How does a binder grip a surface where oily side chains lie among charges of both signs? The target here is PqqD, the bacterial peptide chaperone of pyrroloquinoline quinone biosynthesis, and its site mixes hydrophobic, charged and neutral polar groups across helices, strands and loops. The binder, a nanobody, must compete with water for them. All structures and binding effects described here are computed predictions, and none has been measured.

The target sequence is: MPDTSATWRPRLASKARLRWDNVEKRHMLVFPEAALLLNETAAEILKLCDGERTVEEIVNTLAHQFVGTDRTLMAEEVMDLLTRIRTRGLLET

The starting nanobody is: QVQLVESGGGSVQPGESLRLSCQASGRNFNKYDVAWYRQAPGKQRELVARILSFGYADYGDSAWGRFTISRDNTRNTVYLQMTSLNVEDTAVYYCNGDKVDVGPKGGKYTYWGRGTQVTVSS

Predicted complex (target, then binder):
Amino acid sequence: MPDTSATWRPRLASKARLRWDNVEKRHMLVFPEAALLLNETAAEILKLCDGERTVEEIVNTLAHQFVGTDRTLMAEEVMDLLTRIRTRGLLET
Amino acid sequence: QVQLVESGGGSVQPGESLRLSCQASGRNFNKYDVAWYRQAPGKQRELVARILSFGYADYGDSAWGRFTISRDNTRNTVYLQMTSLNVEDTAVYYCNGDKVDVGPKGGKYTYWGRGTQVTVSS
Repeated sequence: MPDTSATWRPRLASKARLRWDNVEKRHMLVFPEAALLLNETAAEILKLCDGERTVEEIVNTLAHQFVGTDRTLMAEEVMDLLTRIRTRGLLET
Repeated sequence: QVQLVESGGGSVQPGESLRLSCQASGRNFNKYDVAWYRQAPGKQRELVARILSFGYADYGDSAWGRFTISRDNTRNTVYLQMTSLNVEDTAVYYCNGDKVDVGPKGGKYTYWGRGTQVTVSS
């Protein structure tokens, strides 16, 4: 299936959860084998990955939330992060 | 990983301006959230300003209205423009970088510079 910003609706894999880690003071993506630390940018993107939004809709939501940002740069960062998370097996197929 | 080097600190009089620079060496600086923190003697380190990898800027209470953070990914540099400085702004200012990428817990994803001194005195 083509993975475009208009067609892909990313959802976190059922084994993965966003959690706040009080020790590291960061959000984490937790799954049975490990936990991955996130910076604020990654956490904000992944909060929107519920299978209900296309990547384009995620970028639009972030652009409205974070006024004054470069939408093209934001779209690139979102797609790059989601591609890496998918490669780790942490998004639904 | 990156190394972060701050510059632009110095001594100024109240009401004057300074521009701090944080220059990164290493790969993928454009993938970092970058922040300026400061620590005055006897105080806890506090957030001054943060700029996310996609350019959104956020400010601590002490900086609001007086300081501007910006980034230039072509120069791998983040700036803090400080205006209307007062004696309470005297501190060591630290650059901090948080990598956008996810990684295993226990890995190194947060980087600190060594700091630059800003002194405001009449």

Residues are numbered sequentially along each chain, with no antibody numbering scheme. Each design is made from, and compared with, the best so far, called the reference.

What does F54T do in the binder's CDR2 loop, where the phenylalanine rests against target T41, F66, T69 and M74? The design ranks worse, and no reliable bound arrangement emerges. Threonine is probably too small and polar to cover this largely hydrophobic patch.

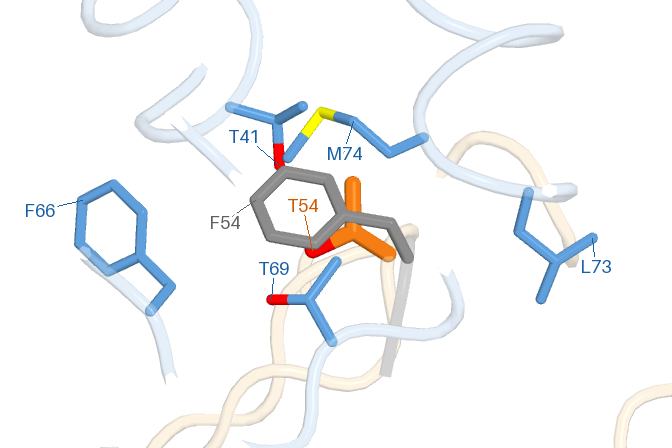
F54T is shown with the old side chain in gray, the new one in orange, and target T41, F66, T69, L73 and M74 in blue. In every panel, a dashed line is a polar contact in that particular model; some don't hold up in repeat predictions, and the text doesn't count them.

How does Y109F fare, removing the hydroxyl from a CDR3 ring that lies against target L37? It ranks better and becomes the reference. F109 has no consistent target contact, but binder V100 now meets target L38, V102 meets target R84, and the G103 backbone hydrogen-bonds to target R88. The benefit may be indirect, arising from how the loop settles.

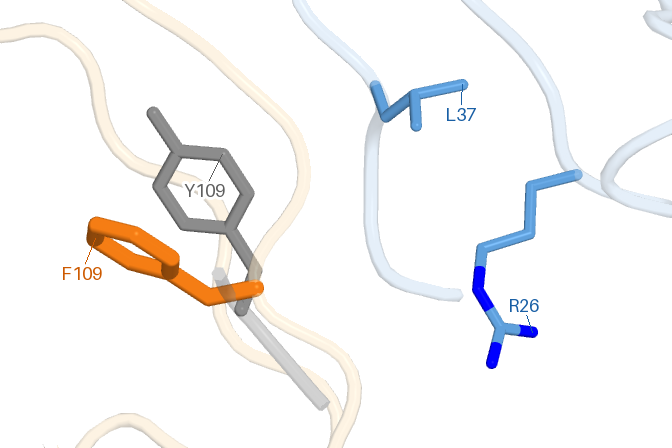
Y109F is shown with target R26 and L37.

What follows from D33Y in CDR1, where the aspartate touches target N39 and hydrogen-bonds to the target's E40 and T41 backbone and T41 side chain? Predicted binding diminishes greatly, and the binder cannot be placed with confidence. A bulky ring presumably cannot reproduce the bonds of a compact carboxylate.

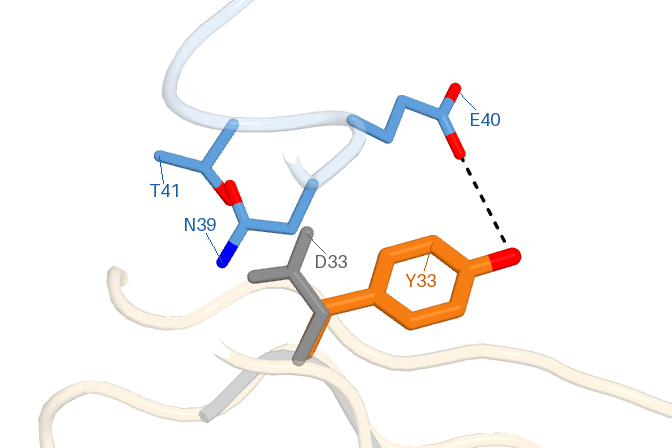
D33Y appears beside target N39, E40 and T41.

And D33H, which offers a smaller ring to the same target residues? This ranks worse. Histidine touches and hydrogen-bonds to target T41, but the bonds to the target backbone vanish, the binder shifts, and its S53 loses its bonds to T41. Aspartate's hold on the backbone seems to help position the nanobody.

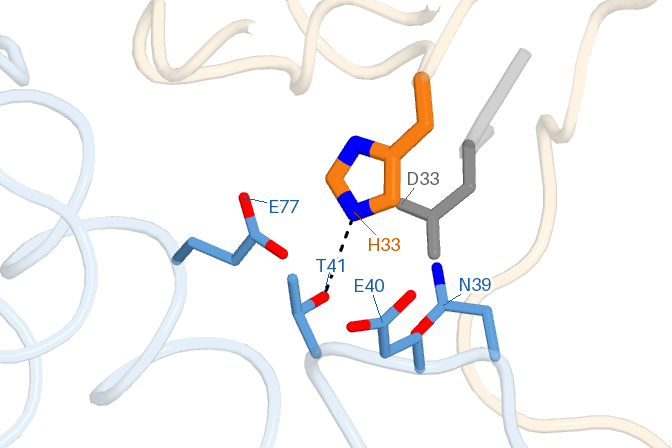
D33H is drawn with target N39, E40, T41 and E77.

What happens when L52H, Y56I, D98Q and V100F come together? In the reference, L52 touches target E40 and F66, Y56 touches target F66 and T69, D98 forms a salt bridge with target R26, and V100 meets target L38 and A42. The combination ranks worse. F100 spreads across target L36 through N39, A42 and L81, but H52 loses F66, I56 loses T69, and Q98 trades the salt bridge for a hydrogen bond. Binder R50 also loses its salt bridge to target E40. These losses may outweigh the added packing, though no single replacement can be blamed.

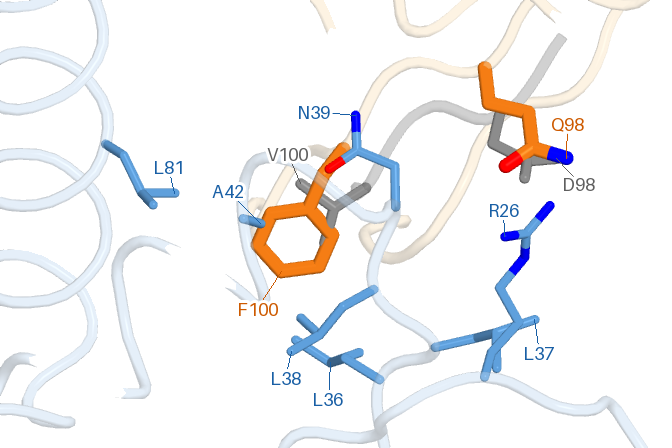
V100F and D98Q are shown with target R26, L36 through N39, A42 and L81.

How does the charge reversal K108E affect a CDR3 position that leans on target L37? It is predicted to diminish binding. Glutamate finds no lasting partner, and nearby contacts rearrange. Lysine's longer hydrocarbon stem may suit the leucine better, although charge could also matter.

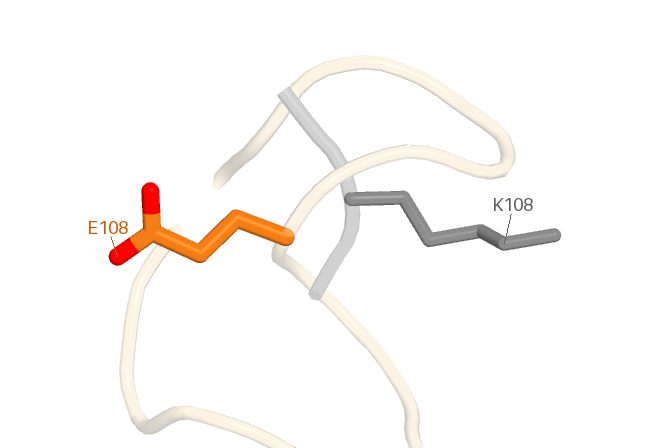
K108E is shown with the old binder laid onto the new pose and no target residue near enough to draw.

What about T110V, which swaps a hydroxyl for a methyl where the binder only grazes target R26? The design ranks worse. Valine grazes R26 too, and binder D98 gains packing against target N39, so the contacts do not explain the result.

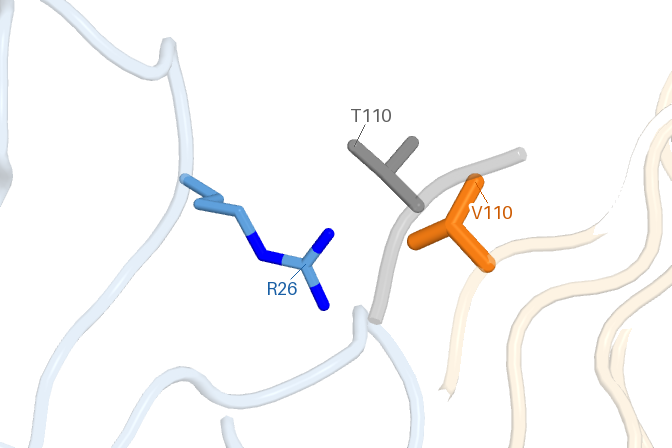
T110V appears beside target R26.

What does L52V do by shortening the binder side chain that touches target E40 and F66? It ranks far worse, with no dependable model of the complex. Valine may lack the reach to span those residues.

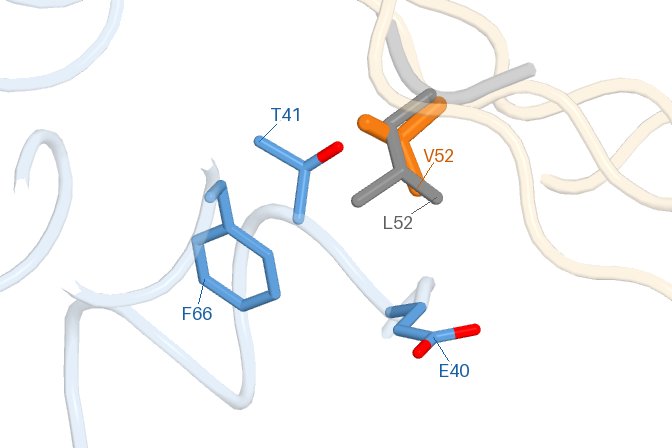
L52V is drawn with target E40, T41 and F66.

How does T110D fare, placing a negative charge where the binder's threonine brushes target R26? Predicted binding diminishes. Aspartate stays at the fringe of R26 without forming a salt bridge, while binder V100 loses target L38 and G103 loses its bond to target R88. A nearby opposite charge does not guarantee a pairing.

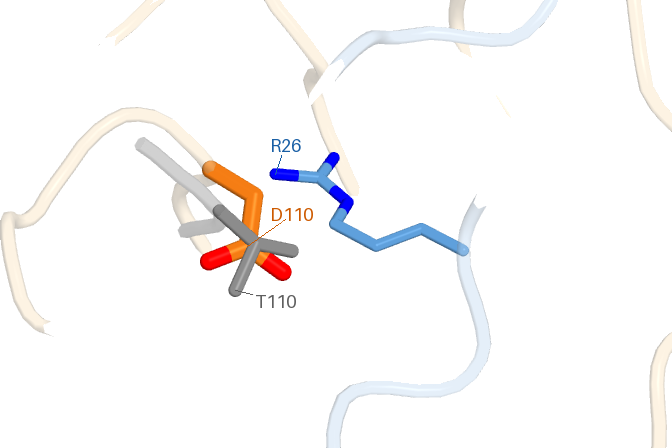
T110D is shown with target R26.

What comes of S53R, given that this CDR2 serine hydrogen-bonds to target T41 through both backbone and side chain? The design ranks far worse. Arginine makes a salt bridge with target E77, but the binder moves and its D33 loses the bonds to the target's E40 and T41 backbone. The new charge pair apparently costs a more valuable network.

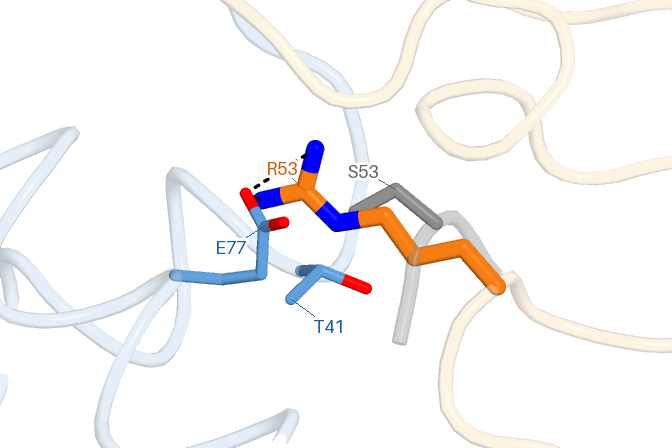
S53R appears with target T41 and E77.

What does one extra carbon do in V100I, where the binder's valine sits against target L38 and A42? It is predicted to diminish binding. Isoleucine lies against target N39 and T41 instead, and binder V102 and G103 lose contacts with target R84 and R88, respectively. The added hydrocarbon may unsettle CDR3.

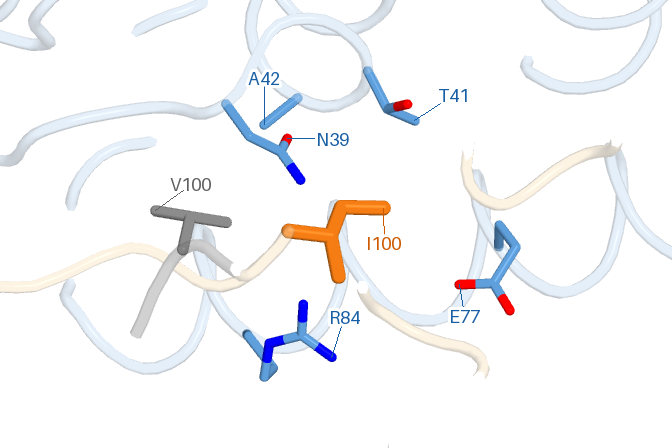
V100I is shown with target N39, T41, A42, E77 and R84, with the old binder laid onto the new pose.

How does F54Y rank, adding a hydroxyl to the binder ring that covers target T41, F66, T69 and M74? It ranks worse. Tyrosine keeps those contacts and adds a backbone bond to target D70, but binder S53 loses its bonds to target T41. Accommodating the hydroxyl probably disturbs the neighboring serine.

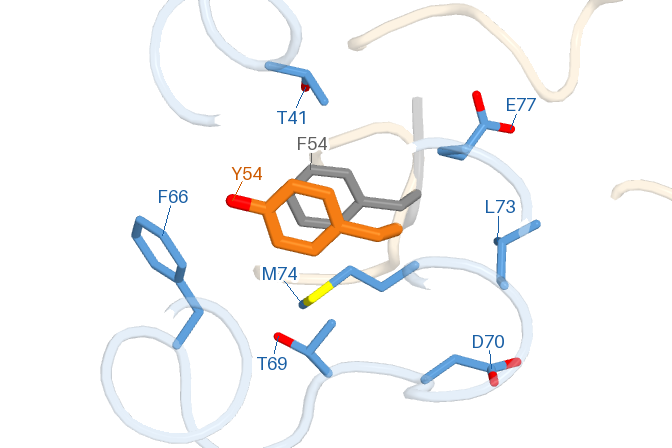
F54Y is drawn among target T41, F66, T69, D70, L73, M74 and E77.

What is the joint effect of N30S, D98G, V100L and K105R? Beforehand, N30 skims target E77, D98 pairs with target R26, V100 touches target L38 and A42, and K105 has no stable partner. The design ranks worse. L100 reaches target residues including E77 and L81, and R105 meets target M28 and A35, but the R26 salt bridge disappears, as does binder G103's bond to target R88. Those losses could be responsible, though the individual effects cannot be separated.

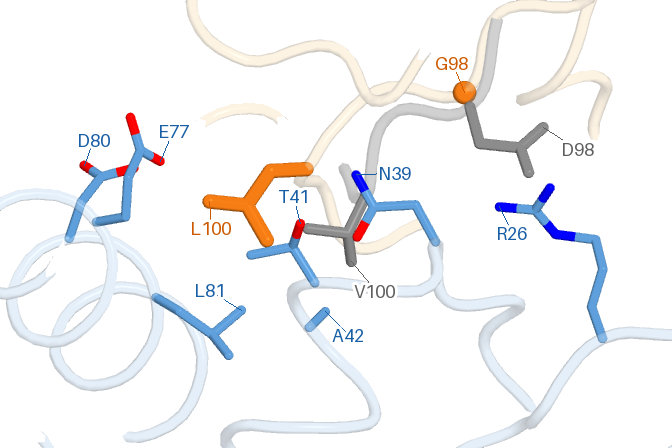
V100L and D98G are shown with target R26, N39, T41, A42, E77, D80 and L81, with the old binder laid onto the new pose.

What about D33T, L52Q, G55H and G103W together? In the reference, D33 holds the target's E40 and T41 backbone, L52 touches target E40 and F66, G55 grazes target T69, and G103 bonds to target R88. The set is predicted to diminish binding. The binder shifts, with Q52 bonding to target T41, W103 bonding to the target's L37 backbone and H55 brushing target L73, while T33 scarcely reaches T41. Losing the aspartate is a plausible cause, given the earlier replacements there, but it is not isolated here.

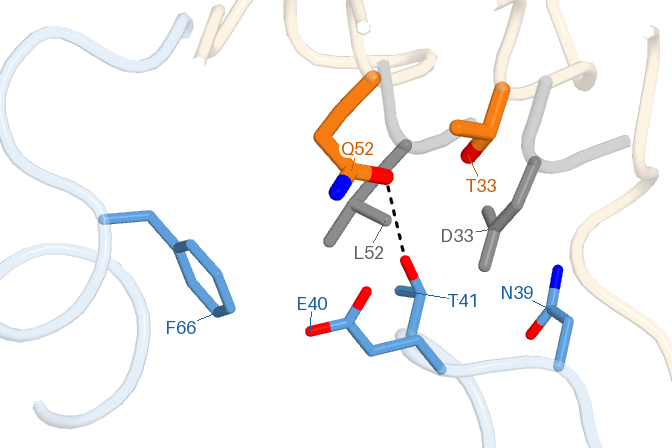
D33T and L52Q appear with target N39, E40, T41 and F66.

What happens with V100T, which puts a hydroxyl in place of a methyl on the binder side chain touching target L38 and A42? The design ranks far better and becomes the reference, carrying Y109F with it. Threonine keeps the packing and hydrogen-bonds to both backbone and side chain of target N39, while its own backbone bonds to target R84. Binder F109 also gains contacts with target R26, L38 and N39. The likely advantage is a valine-like shape that can also satisfy polar groups.

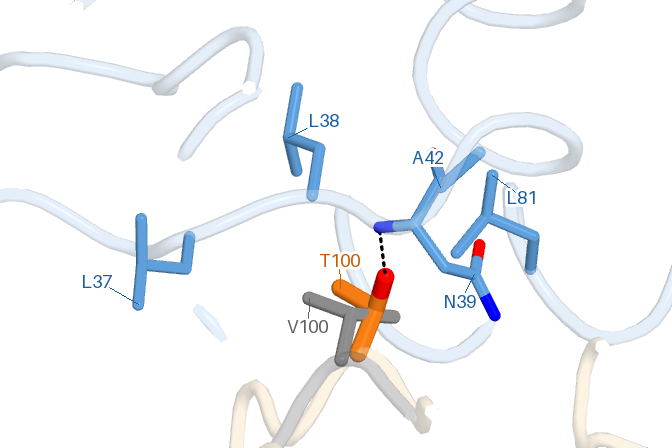
V100T is shown with target L37, L38, N39, A42 and L81.

How do G55W, Y56V, D98S and F109V fare as a group? G55 lies at the edge of target T69, Y56 touches target F66 and T69, D98 pairs with target R26, and F109 covers target R26 and L37 through N39. Predicted binding diminishes sharply, and no trustworthy placement remains. Removing aromatic rings and a salt bridge while enlarging a glycine gives several possible causes.

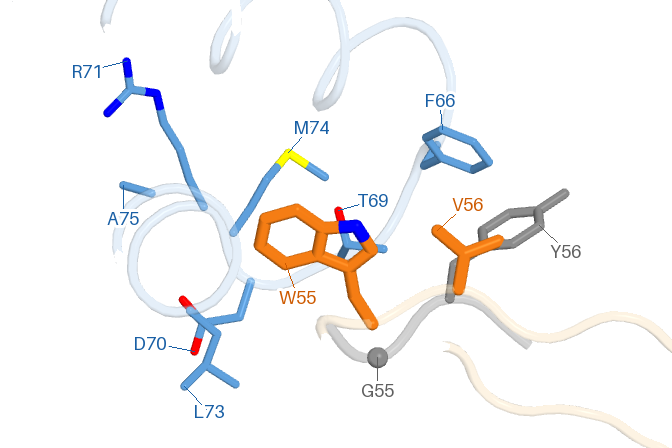
G55W and Y56V are laid onto the earlier design's pose, near target F66, T69, D70, L73 and M74.

What do F54W, G55L, Y56F and F109H do together? Binder F54, G55 and Y56 face the target patch around F66 and T69, while F109 covers target R26 and L37 through N39. This design ranks far worse. W54 extends to target I45 and L62, and L55 meets target D70 and L73, but F56 loses T69 and H109 keeps only L37. Binder T100 and V102 also lose contacts with target R84. Extra packing in CDR2 may not repay a loosened CDR3.

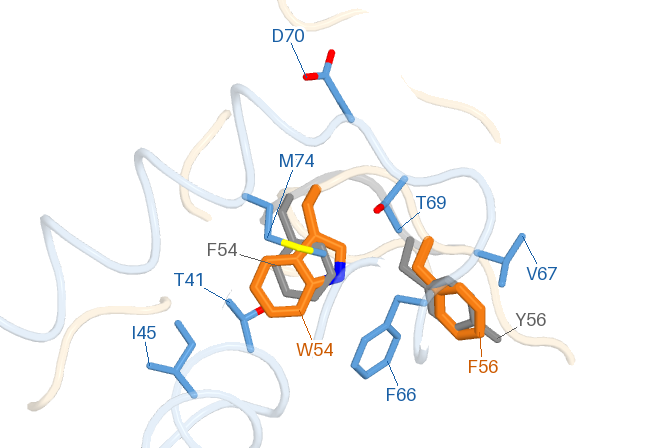
F54W and Y56F are drawn with target T41, I45, F66, V67, T69, D70 and M74.

Where do Y32F, P104R, F109Y and T110G lead? Binder Y32 and T110 have no persistent contacts, P104 skims target R88, and F109 rests on target R26 and L37 through N39. The result ranks far worse. Y109 bonds to target E24 and R26 but leaves L38 and N39, R104 only brushes target A35, and binder T100 and V102 lose contacts with target R84. This agrees with the earlier preference for phenylalanine at binder position 109, although the other replacements could also alter the loops.

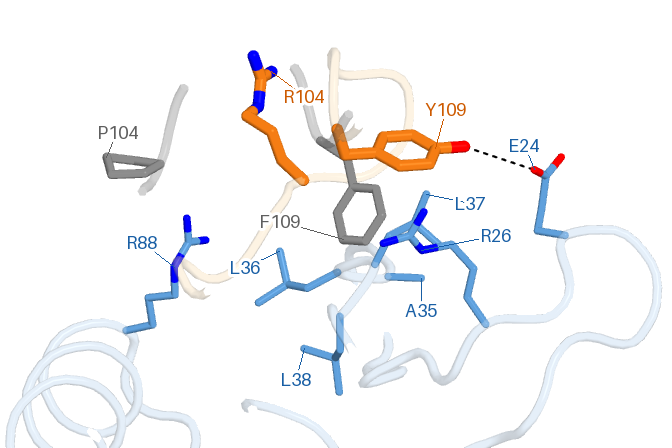
F109Y and P104R appear with target E24, R26, A35 through L38, and R88.

What results from K31R, R50K, L52I and T100Q? In the reference, K31 and R50 form salt bridges with target D80 and E40, respectively, L52 touches E40, and T100 bonds to target N39 and R84 while touching L38 and A42. The combination is predicted to boost binding and becomes the reference. Both salt bridges survive, I52 touches target F66 as well as E40, and Q100 bonds to the target backbone at L37 and N39. R31 adds a backbone bond to target N39 and lies against target R84 despite their like charges. Keeping the charge pairs while extending the hydrogen bonding may explain the gain, but the credit belongs to the group.

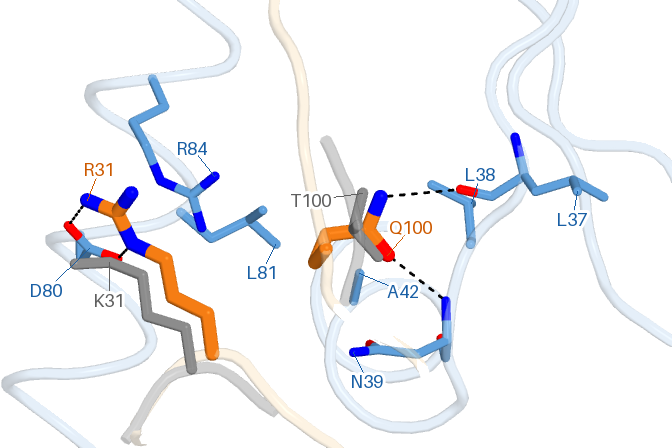
T100Q and K31R are shown with target L37, L38, N39, A42, D80, L81 and R84.

This design is the best overall. It carries K31R, R50K, L52I, V100Q and Y109F relative to the start, ranks far better than the start, and has a confidently predicted interface.

Its sequence is: QVQLVESGGGSVQPGESLRLSCQASGRNFNRYDVAWYRQAPGKQRELVAKIISFGYADYGDSAWGRFTISRDNTRNTVYLQMTSLNVEDTAVYYCNGDKQDVGPKGGKFTYWGRGTQVTVSS

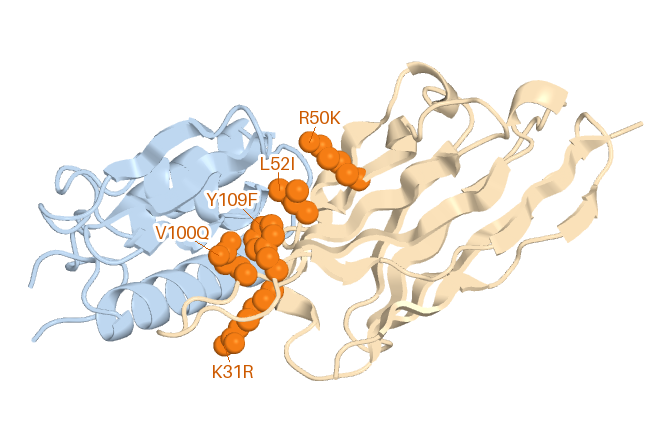
The whole final complex shows the target in pale blue and the binder in pale orange, with side chains that differ from the start as orange spheres.

The predictions favor a binder that satisfies the hydrogen-bonding groups of target N39 through T41. That means aspartate at binder position 33, serine at 53, and a side chain at 100 that both packs and bonds to the target backbone. Threonine has the clearest evidence there, and glutamine serves in the best combination.

Around this polar center, the predictions favor phenylalanine at binder position 54 against target F66 and M74, flanked by leucine or isoleucine at binder position 52 and tyrosine at 56, with another phenylalanine at 109 near target L37. Binder R31, K50 and D98 pair with target D80, E40 and R26, respectively, while binder V102 and G103 engage the target helix bearing R84 and R88. The separate worth of those contacts, and of binder Y56, is untested.

The predictions disfavor rings at binder position 33, valine at 52, arginine at 53, threonine or tyrosine at 54, and larger purely hydrophobic side chains at 100. Even the binder's peripheral K108 and T110 rank better than the single replacements tried. Against this target, a new contact tends not to improve predicted binding when it displaces the hydrogen bonds already in place.